The target was a ricin B lectin domain-containing protein from Rhizoctonia solani.

Target sequence: MTIEPGIYQIKNHASWTTLDETTDGAGVIHGWQQTNEPNQYWEVSLGDDGNYAIHNIASRSFLSAEGAHDASKVIVSRDKIFWHLDQHPEGWVYITQPDTGLVVDLDNGNADDGTSINLWGRNDDFKHQQWFFERV

Starting minibinder: QRYTPEEIAEEAAREIRRRAAEHGGSEEELRRLIPEMVEAVARRLGVPELEAYQGIQAALRAQ

Predicted complex (target, then binder):
């Protein structure tokens, strides 16, 4: 399965909150209720290896991670990096760091605004690691 | 059985009213119940959870 390039709002299967970059210039990535503001819109573009760049419409920064281990913070960066988007037949996507298999994970699936988002080892039973890409 | 977005939103509105009656209609409380409402609507209609979520959002916006 491939994700068509485009602009998406990215919602967590556990909480139905969004992948959100803060608007205060700090560039923090967290779970946040759906507001339909540009800081919740992500341009998804296909790279040469079938992996995807994901960049924020408001900040123009790329979704990234501070490290390659469990609990690595999901961040934004000026550096373009790529993710493997592993789509389940039922529609949700695991946003996967290439070569480690770690996935973007909403902390305990908590629906509170400001909930942390980090990389964790994949577990197919965890809804909080599953994301719906809804085209805007 | 396929449902239109309008039919899904109608079922979502019923679910929202049911939950609001239980909790006094607080916006914060209803927002925190969205995952349960999505599951309830999806199960009742046999539709994907994403479609149920879209119905919940449409119904909340109409209120």
């Amino acid at each position: 399965m491939t994700i068509e390039p485009g602009i998406y709002q990215i919602k967590n299967h556990a909480s139905w909150t969004t992948l959100d970059e803060t608007t205060d210039g700090a560039g923090v990535i967290h779970g946040w209720q759906q507001t339909n503001e540009p800081n919740q819109y992500w341009e998804v573009s296909l790279g040469d290896d079938g992996n995807y760049a994901i960049h924020n419409i408001a900040s123009r920064s790329f979704l990234s991670a501070e490290g390659a281990h469990d609990a690595s913070k999901v961040i934004v960066s000026r550096d373009k990096i790529f993710w493997h988007l592993d789509q389940h037949p039922e529609g949700w996507v695991y946003i996967t760091q290439p070569d480690t298999g770690l996935v973007v994970d909403l902390d305990n699936g908590n629906a509170d605004d400001g909930t942390s988002i980090n990389l964790w080892g994949r577990n197919d039973d965890f809804k909080h690691q599953q994301w719906f890409f809804e085209r805007v | 059985q396929r449902y239109t977005p309008e039919e899904i939103a109608e079922e979502a509105a019923r679910e929202i009213r049911r939950r609001a009656a239980e909790h006094g209609g607080s916006e914060e409380e209803l927002r925190r119940l969205i995952p349960e409402m999505v599951e309830a609507v999806a199960r009742r209609l046999g539709v994907p959870e994403l479609e149920a979520y879209q119905g919940i959002q449409a119904a909340l916006r109409a209120q």

Binding was never measured; every structure and effect described here came from computational prediction.

## Round 1: R31Y/R32A

The double change R31Y/R32A, in the binder's second helix, was predicted to be tolerated. R31 had rested against target Q33 and formed a salt bridge with target D113, while R32 had paired with target D112. The new tyrosine lay against target Q34 and N36, hydrogen bonding to the latter, and the alanine only grazed Q33.

The binder also shifted, losing its links to target H13 and K127 while gaining hydrogen bonds to target K11, W16 and E134. Gains and losses may have cancelled out. The starting design remained the parent sequence.

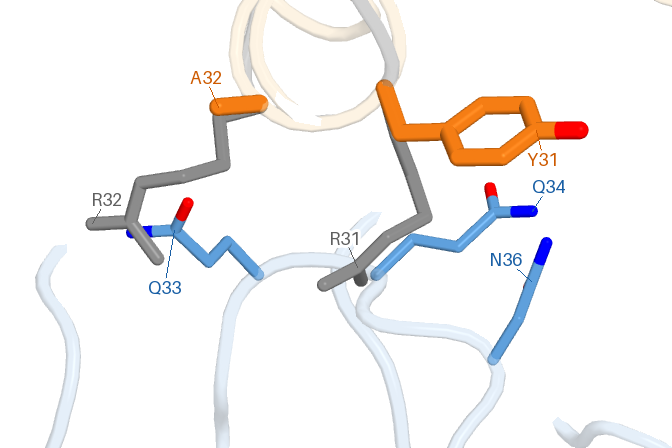
R31Y/R32A near target Q33, Q34 and N36, with the old binder overlaid on the new pose, old side chains in gray, new ones in orange and target residues in blue. Each close-up shows one of several predicted models, with close polar atoms joined by dashes; the text follows the consensus of the predictions, so the two can differ.

## Round 2: P35L

P35L, also in helix 2, was predicted to be highly damaging. The proline had sat against S15 in a target loop, and with leucine there the binder could not be placed reliably. A longer side chain may not fit where the compact proline ring approached the loop.

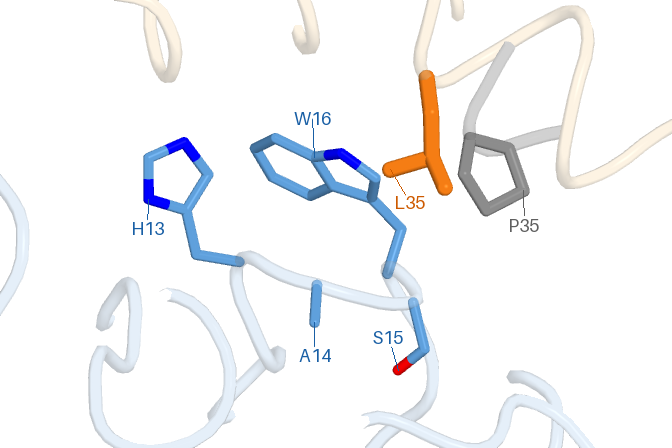
P35L beside target H13, A14, S15 and W16.

## Round 3: R31E/R32K/Y53E

R31E/R32K/Y53E gave a much poorer predicted binder. In the parent sequence, the arginines had paired with target D113 and D112, while Y53, in helix 3, had leaned on target K11 and W16 and hydrogen bonded to target Q34. No convincing complex emerged for the variant. Repulsion between E31 and the aspartates was a possible cause, as was loss of the aromatic ring at 53.

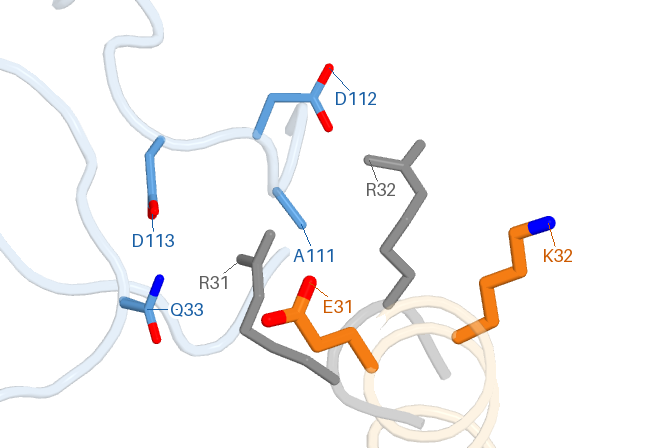
R31E and R32K near target Q33, D112 and D113, with the variant overlaid on the parent's pose.

## Round 4: V38L

The single change V38L was expected to reduce affinity sharply. V38, in helix 2, had packed against target W16, and the leucine variant had no well-defined binding position. Both side chains are hydrophobic, so the problem was probably shape: leucine reaches further and branches at a different carbon.

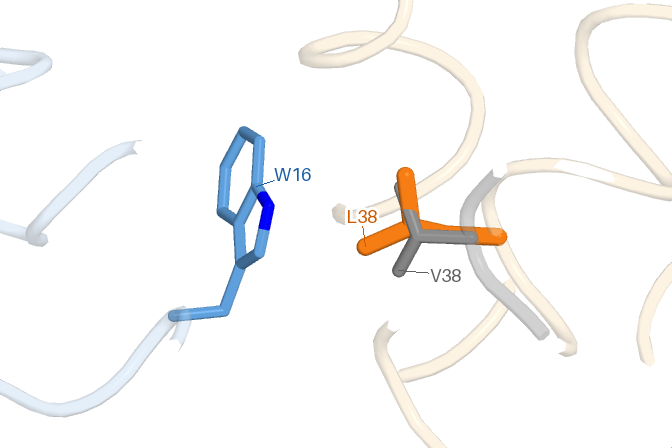
V38L next to target W16.

## Round 5: H23E/Q57D

H23E/Q57D was predicted to be advantageous and became the parent sequence. Position 23, in helix 1, made no lasting contact with the target before or after, and position 57, in helix 3, only brushed target Q34 in either form. A new hydrogen bond appeared elsewhere, from binder R61 to the backbone of target Q34. D57 may have helped orient that arginine, one helical turn away, but neither change was tested alone.

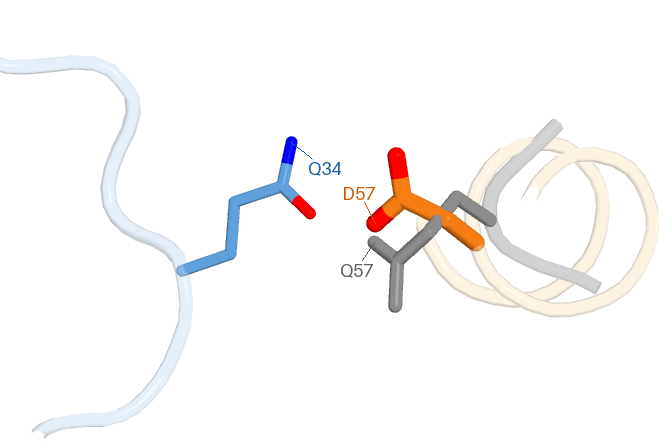
Q57D beside target Q34.

## Round 6: R32A/E49H/Y53S

Combining R32A/E49H/Y53S was predicted to be very harmful. Binder E49, in helix 3, had hydrogen bonded to target H13, lain against W16 and formed a salt bridge with K127. Y53 had engaged target K11, W16 and Q34, whereas R32 by now scarcely reached target D112. The variant could not be docked with confidence. Since R32A had been tolerated alongside R31Y, suspicion fell mainly on the changes at 49 and 53.

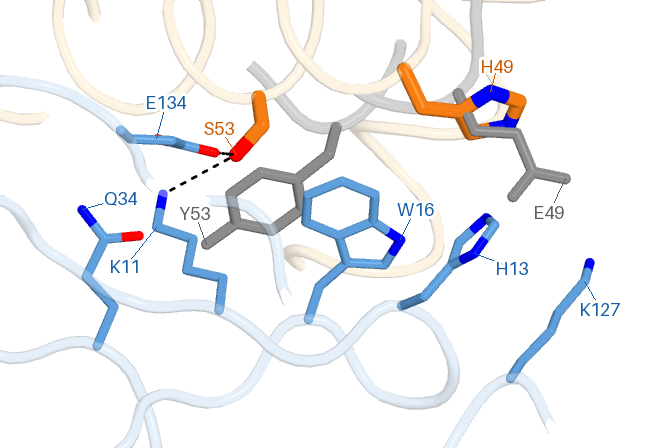
Y53S and E49H among target K11, H13, W16, Q34, K127 and E134.

## Round 7: Y53N

Y53N on its own was expected to enhance affinity, and it was carried forward. The tyrosine had packed against target K11 and W16 and hydrogen bonded to target Q34. Asparagine kept the contact with W16 and made its hydrogen bond to K11 instead. An aromatic ring was therefore dispensable here. The short amide, whose oxygen can accept a hydrogen bond from lysine, seemed to suit the space better.

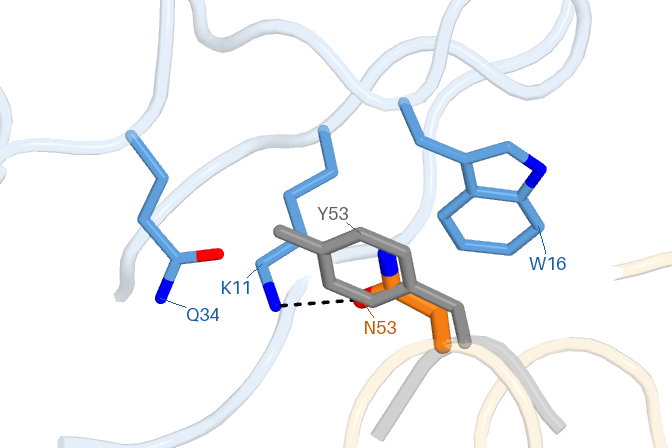
Y53N with target K11, W16 and Q34.

## Round 8: V38L/E49M/R61Q

The variant V38L/E49M/R61Q was a far poorer predicted binder than the new parent sequence. V38 and E49 had both touched target W16, E49 had hydrogen bonded to target H13, and R61 had reached the backbone of target Q34. The variant's placement was uncertain. V38L had already been damaging alone and might have sufficed, so little could be learned about the other two changes.

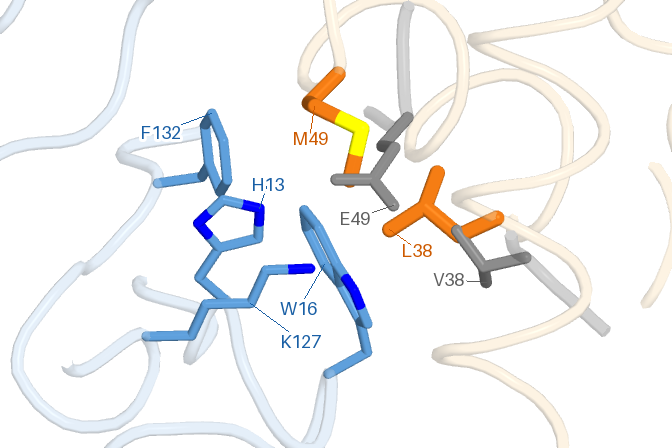
E49M and V38L near target H13, W16, K127 and F132.

## Round 9: P35H/V38I/N53W

P35H/V38I/N53W was predicted to be severely damaging. P35 had met target S15, V38 and N53 had flanked target W16, and N53 had hydrogen bonded to target K11. No dependable arrangement was found after the changes. Each replacement was larger than the original, which suggested crowding, although no single position could be blamed.

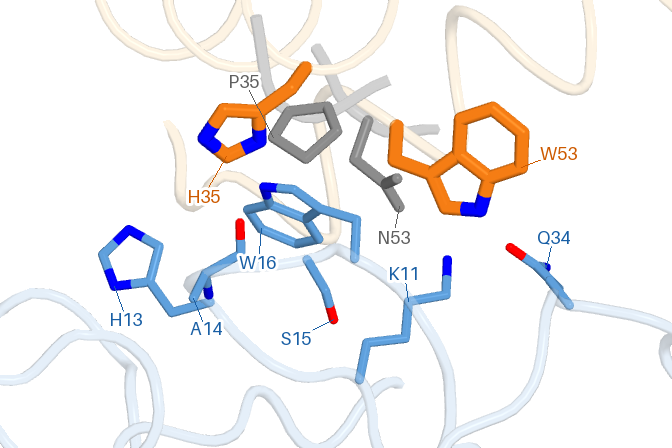
N53W and P35H overlaid on the parent's pose, near target K11, S15, W16 and Q34.

## Round 10: P35V/R61H

A large drop in affinity was expected from P35V/R61H. The proline had contacted target S15 and the arginine the backbone of target Q34, and without them the binding mode was unresolved. Valine is fairly small but lacks proline's ring, and histidine has less reach than arginine. Either difference could have mattered.

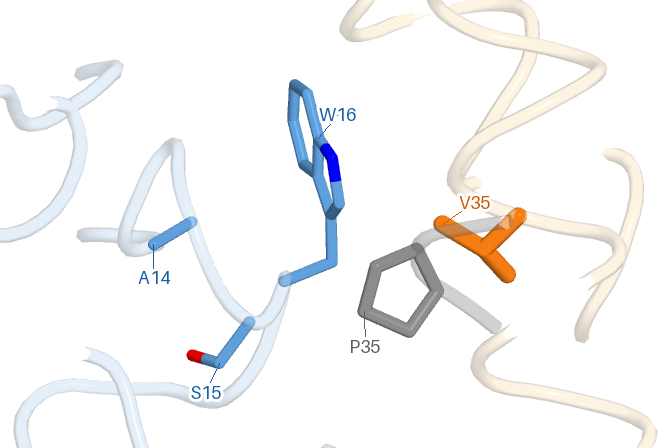
P35V overlaid on the parent's pose, beside target A14, S15 and W16.

## Round 11: N53L/Q54R

The neighbouring changes N53L/Q54R were predicted to be strongly harmful. N53 had hydrogen bonded to target K11 while touching W16, and Q54 had lain against target E134 and hydrogen bonded to it. The variant yielded no trustworthy complex. Leucine's side chain cannot accept a hydrogen bond from lysine, which offered one explanation, but this round could not separate the two changes.

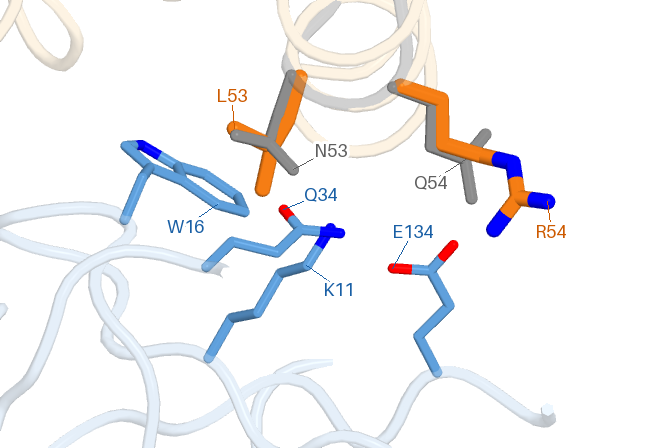
N53L/Q54R overlaid on the parent's pose, with target K11, W16, Q34 and E134.

## Round 12: P35F

P35F alone produced a much poorer predicted binder. A bulky aromatic group replaced the proline that had nestled against target S15, and the binder no longer had a clear position on the target. Together with P35L, this suggested that added hydrophobic surface could not substitute for proline's small size or its effect on the backbone.

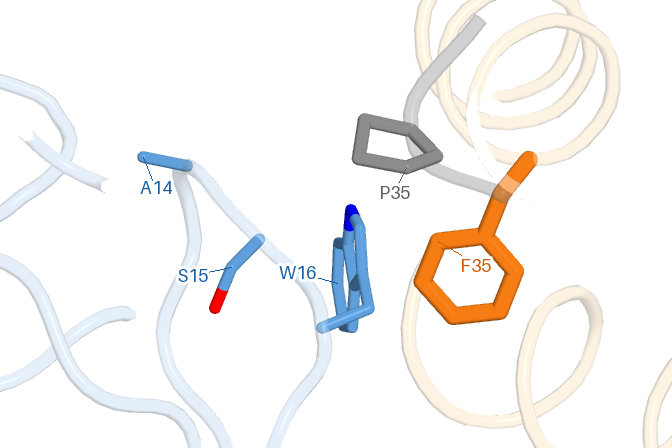
P35F overlaid on the parent's pose, next to target A14, S15 and W16.

## Round 13: P5A/I8V/Q54R

P5A/I8V/Q54R was predicted to be helpful, and all three changes entered the parent sequence. Positions 5 and 8, in helix 1, had no persistent target contact in either version. At 54, arginine still lay against target E134 but replaced glutamine's hydrogen bond with a salt bridge. Meanwhile, binder L50 lost its contact with target F132.

The new charge pair was the most visible explanation, though the helix 1 changes may have contributed. The result also pointed to N53L as the likelier source of trouble in round 11.

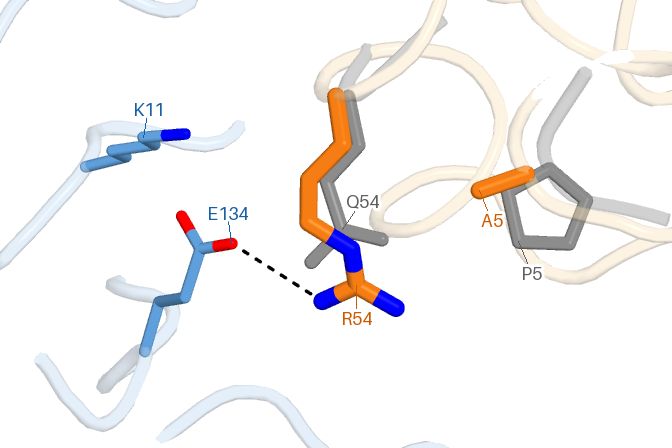
Q54R and P5A, shown with target K11 and E134.

## Round 14: R31L/E39L/R54M

R31L/E39L/R54M was expected to reduce affinity greatly. R31 had touched and hydrogen bonded to target Q33, while E39, in helix 2, and R54 had formed salt bridges with target K127 and E134, respectively. The variant could not be positioned reliably. Its nonpolar side chains could not reproduce those polar bonds, a plausible reason for the combined effect.

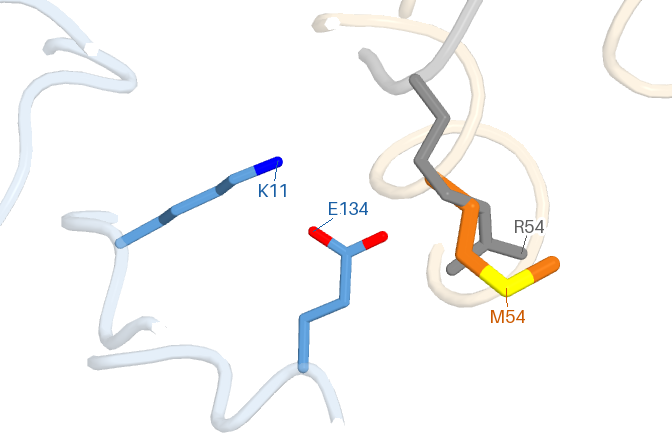
R54M overlaid on the parent's pose, near target K11 and E134.

## Round 15: R54E/R61Y

The pair R54E/R61Y, in helix 3, was predicted to be very damaging. R54 had paired with target E134 and R61 with the backbone of target Q34, and no credible binding mode remained after their replacement. Glutamate at 54 would probably repel E134, and a rigid tyrosine might miss the backbone that the flexible arginine had reached.

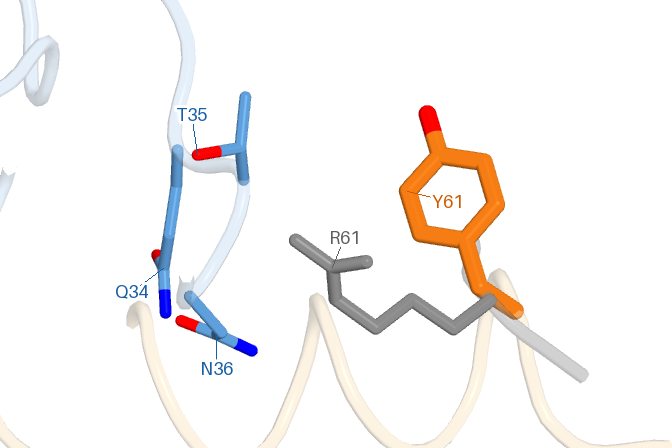
R61Y overlaid on the parent's pose, beside target Q34, T35 and N36.

## Round 16: L50I/R54A/R61F

With L50I/R54A/R61F, the design became a far poorer predicted binder. L50, in helix 3, had rested on target W16 and E134, and the arginines had held target E134 and the Q34 backbone. The modelled complex was too uncertain to reveal new contacts. Alanine and phenylalanine could not supply the arginines' polar bonds, which may have been enough, so the effect of isoleucine stayed unknown.

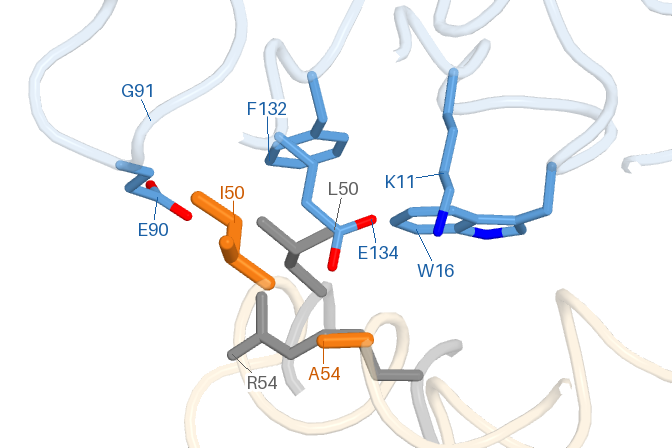
L50I and R54A overlaid on the parent's pose, near target K11, W16, F132 and E134.

## Round 17: E49K/L50K/R61K

Introducing lysines through E49K/L50K/R61K was predicted to be highly harmful. E49 had hydrogen bonded to target H13, both E49 and L50 had bordered target W16, and R61 had bonded to the backbone of target Q34. The variant had no settled placement. Extra positive charge near target K127 may have been unfavorable, as may a charged group in place of leucine beside the tryptophan.

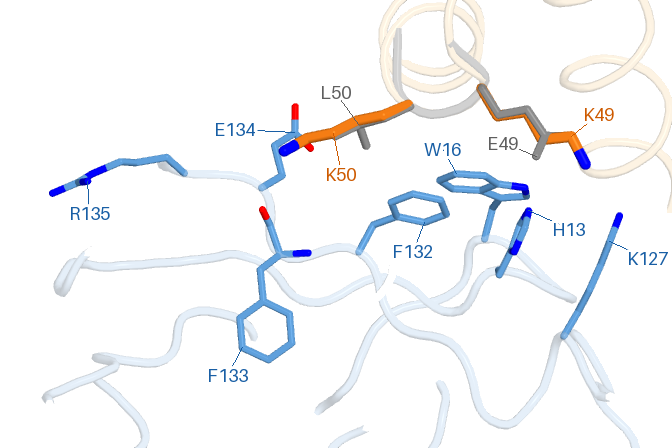
L50K and E49K overlaid on the parent's pose, among target H13, W16, K127, F132 and E134.

## Round 18: R32L/P35E

R32L/P35E was expected to reduce affinity markedly. R32 had only skimmed target D112, whereas P35 had fitted against target S15 and W16. The prediction gave no firm position for the variant. Given the earlier single changes at 35, loss of the proline was the more likely cause.

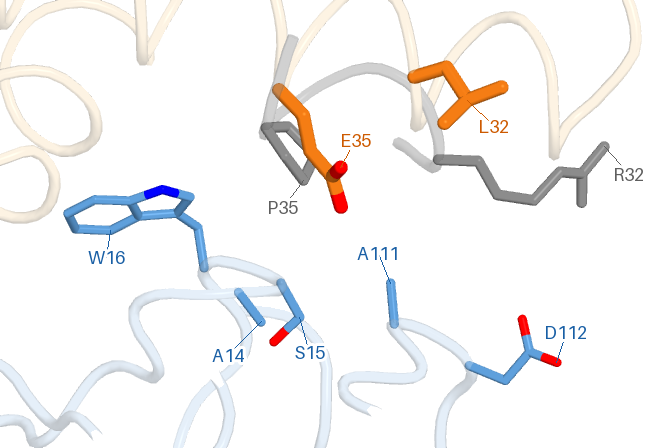
P35E and R32L overlaid on the parent's pose, near target S15, W16 and D112.

## The final design and what the predictions favored

The best design was the one from round 13, which carried P5A/I8V/H23E/Y53N/Q54R/Q57D. It was a far better predicted binder than the starting design, and its interface was modelled with confidence.

Final sequence: QRYTAEEVAEEAAREIRRRAAEEGGSEEELRRLIPEMVEAVARRLGVPELEANRGIDAALRAQ

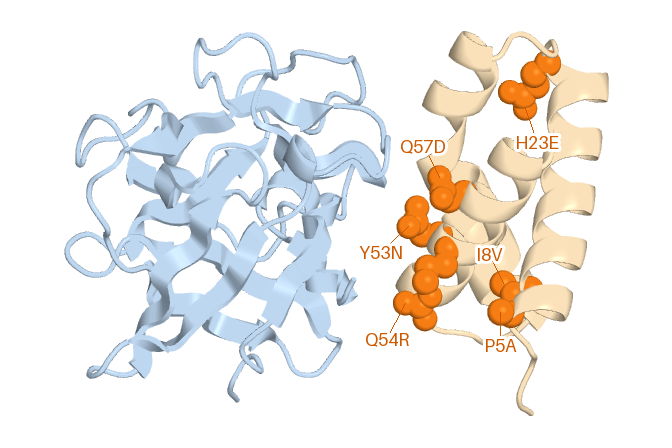
The whole final complex, with the target in pale blue, the binder in pale orange and side chains that differ from the start as orange spheres.

The predictions favored a close fit around target W16, supplied by binder I34, P35, V38, E49, L50 and N53. Proline was preferred at 35, against target S15, and valine at 38. At 53, asparagine, which also hydrogen bonded to target K11, improved on tyrosine; this was the only gain traced to a single change.

Around that core, they favored matched polar partners: binder E39 with target K127, E49 with target H13, R54 with target E134, and D57 and R61 with target Q34. Support for these came from contacts and combined changes, so their individual importance was less certain. Positions 31 and 32 seemed more permissive, having accepted tyrosine and alanine in the starting design, although the final design kept R31 against target Q33.

The clearest things to avoid were replacing P35 and lengthening V38 to leucine. The predictions also disfavored combinations that put glutamate, serine, leucine or tryptophan at 53, or that removed or reversed the charges at 39, 49, 54 and 61.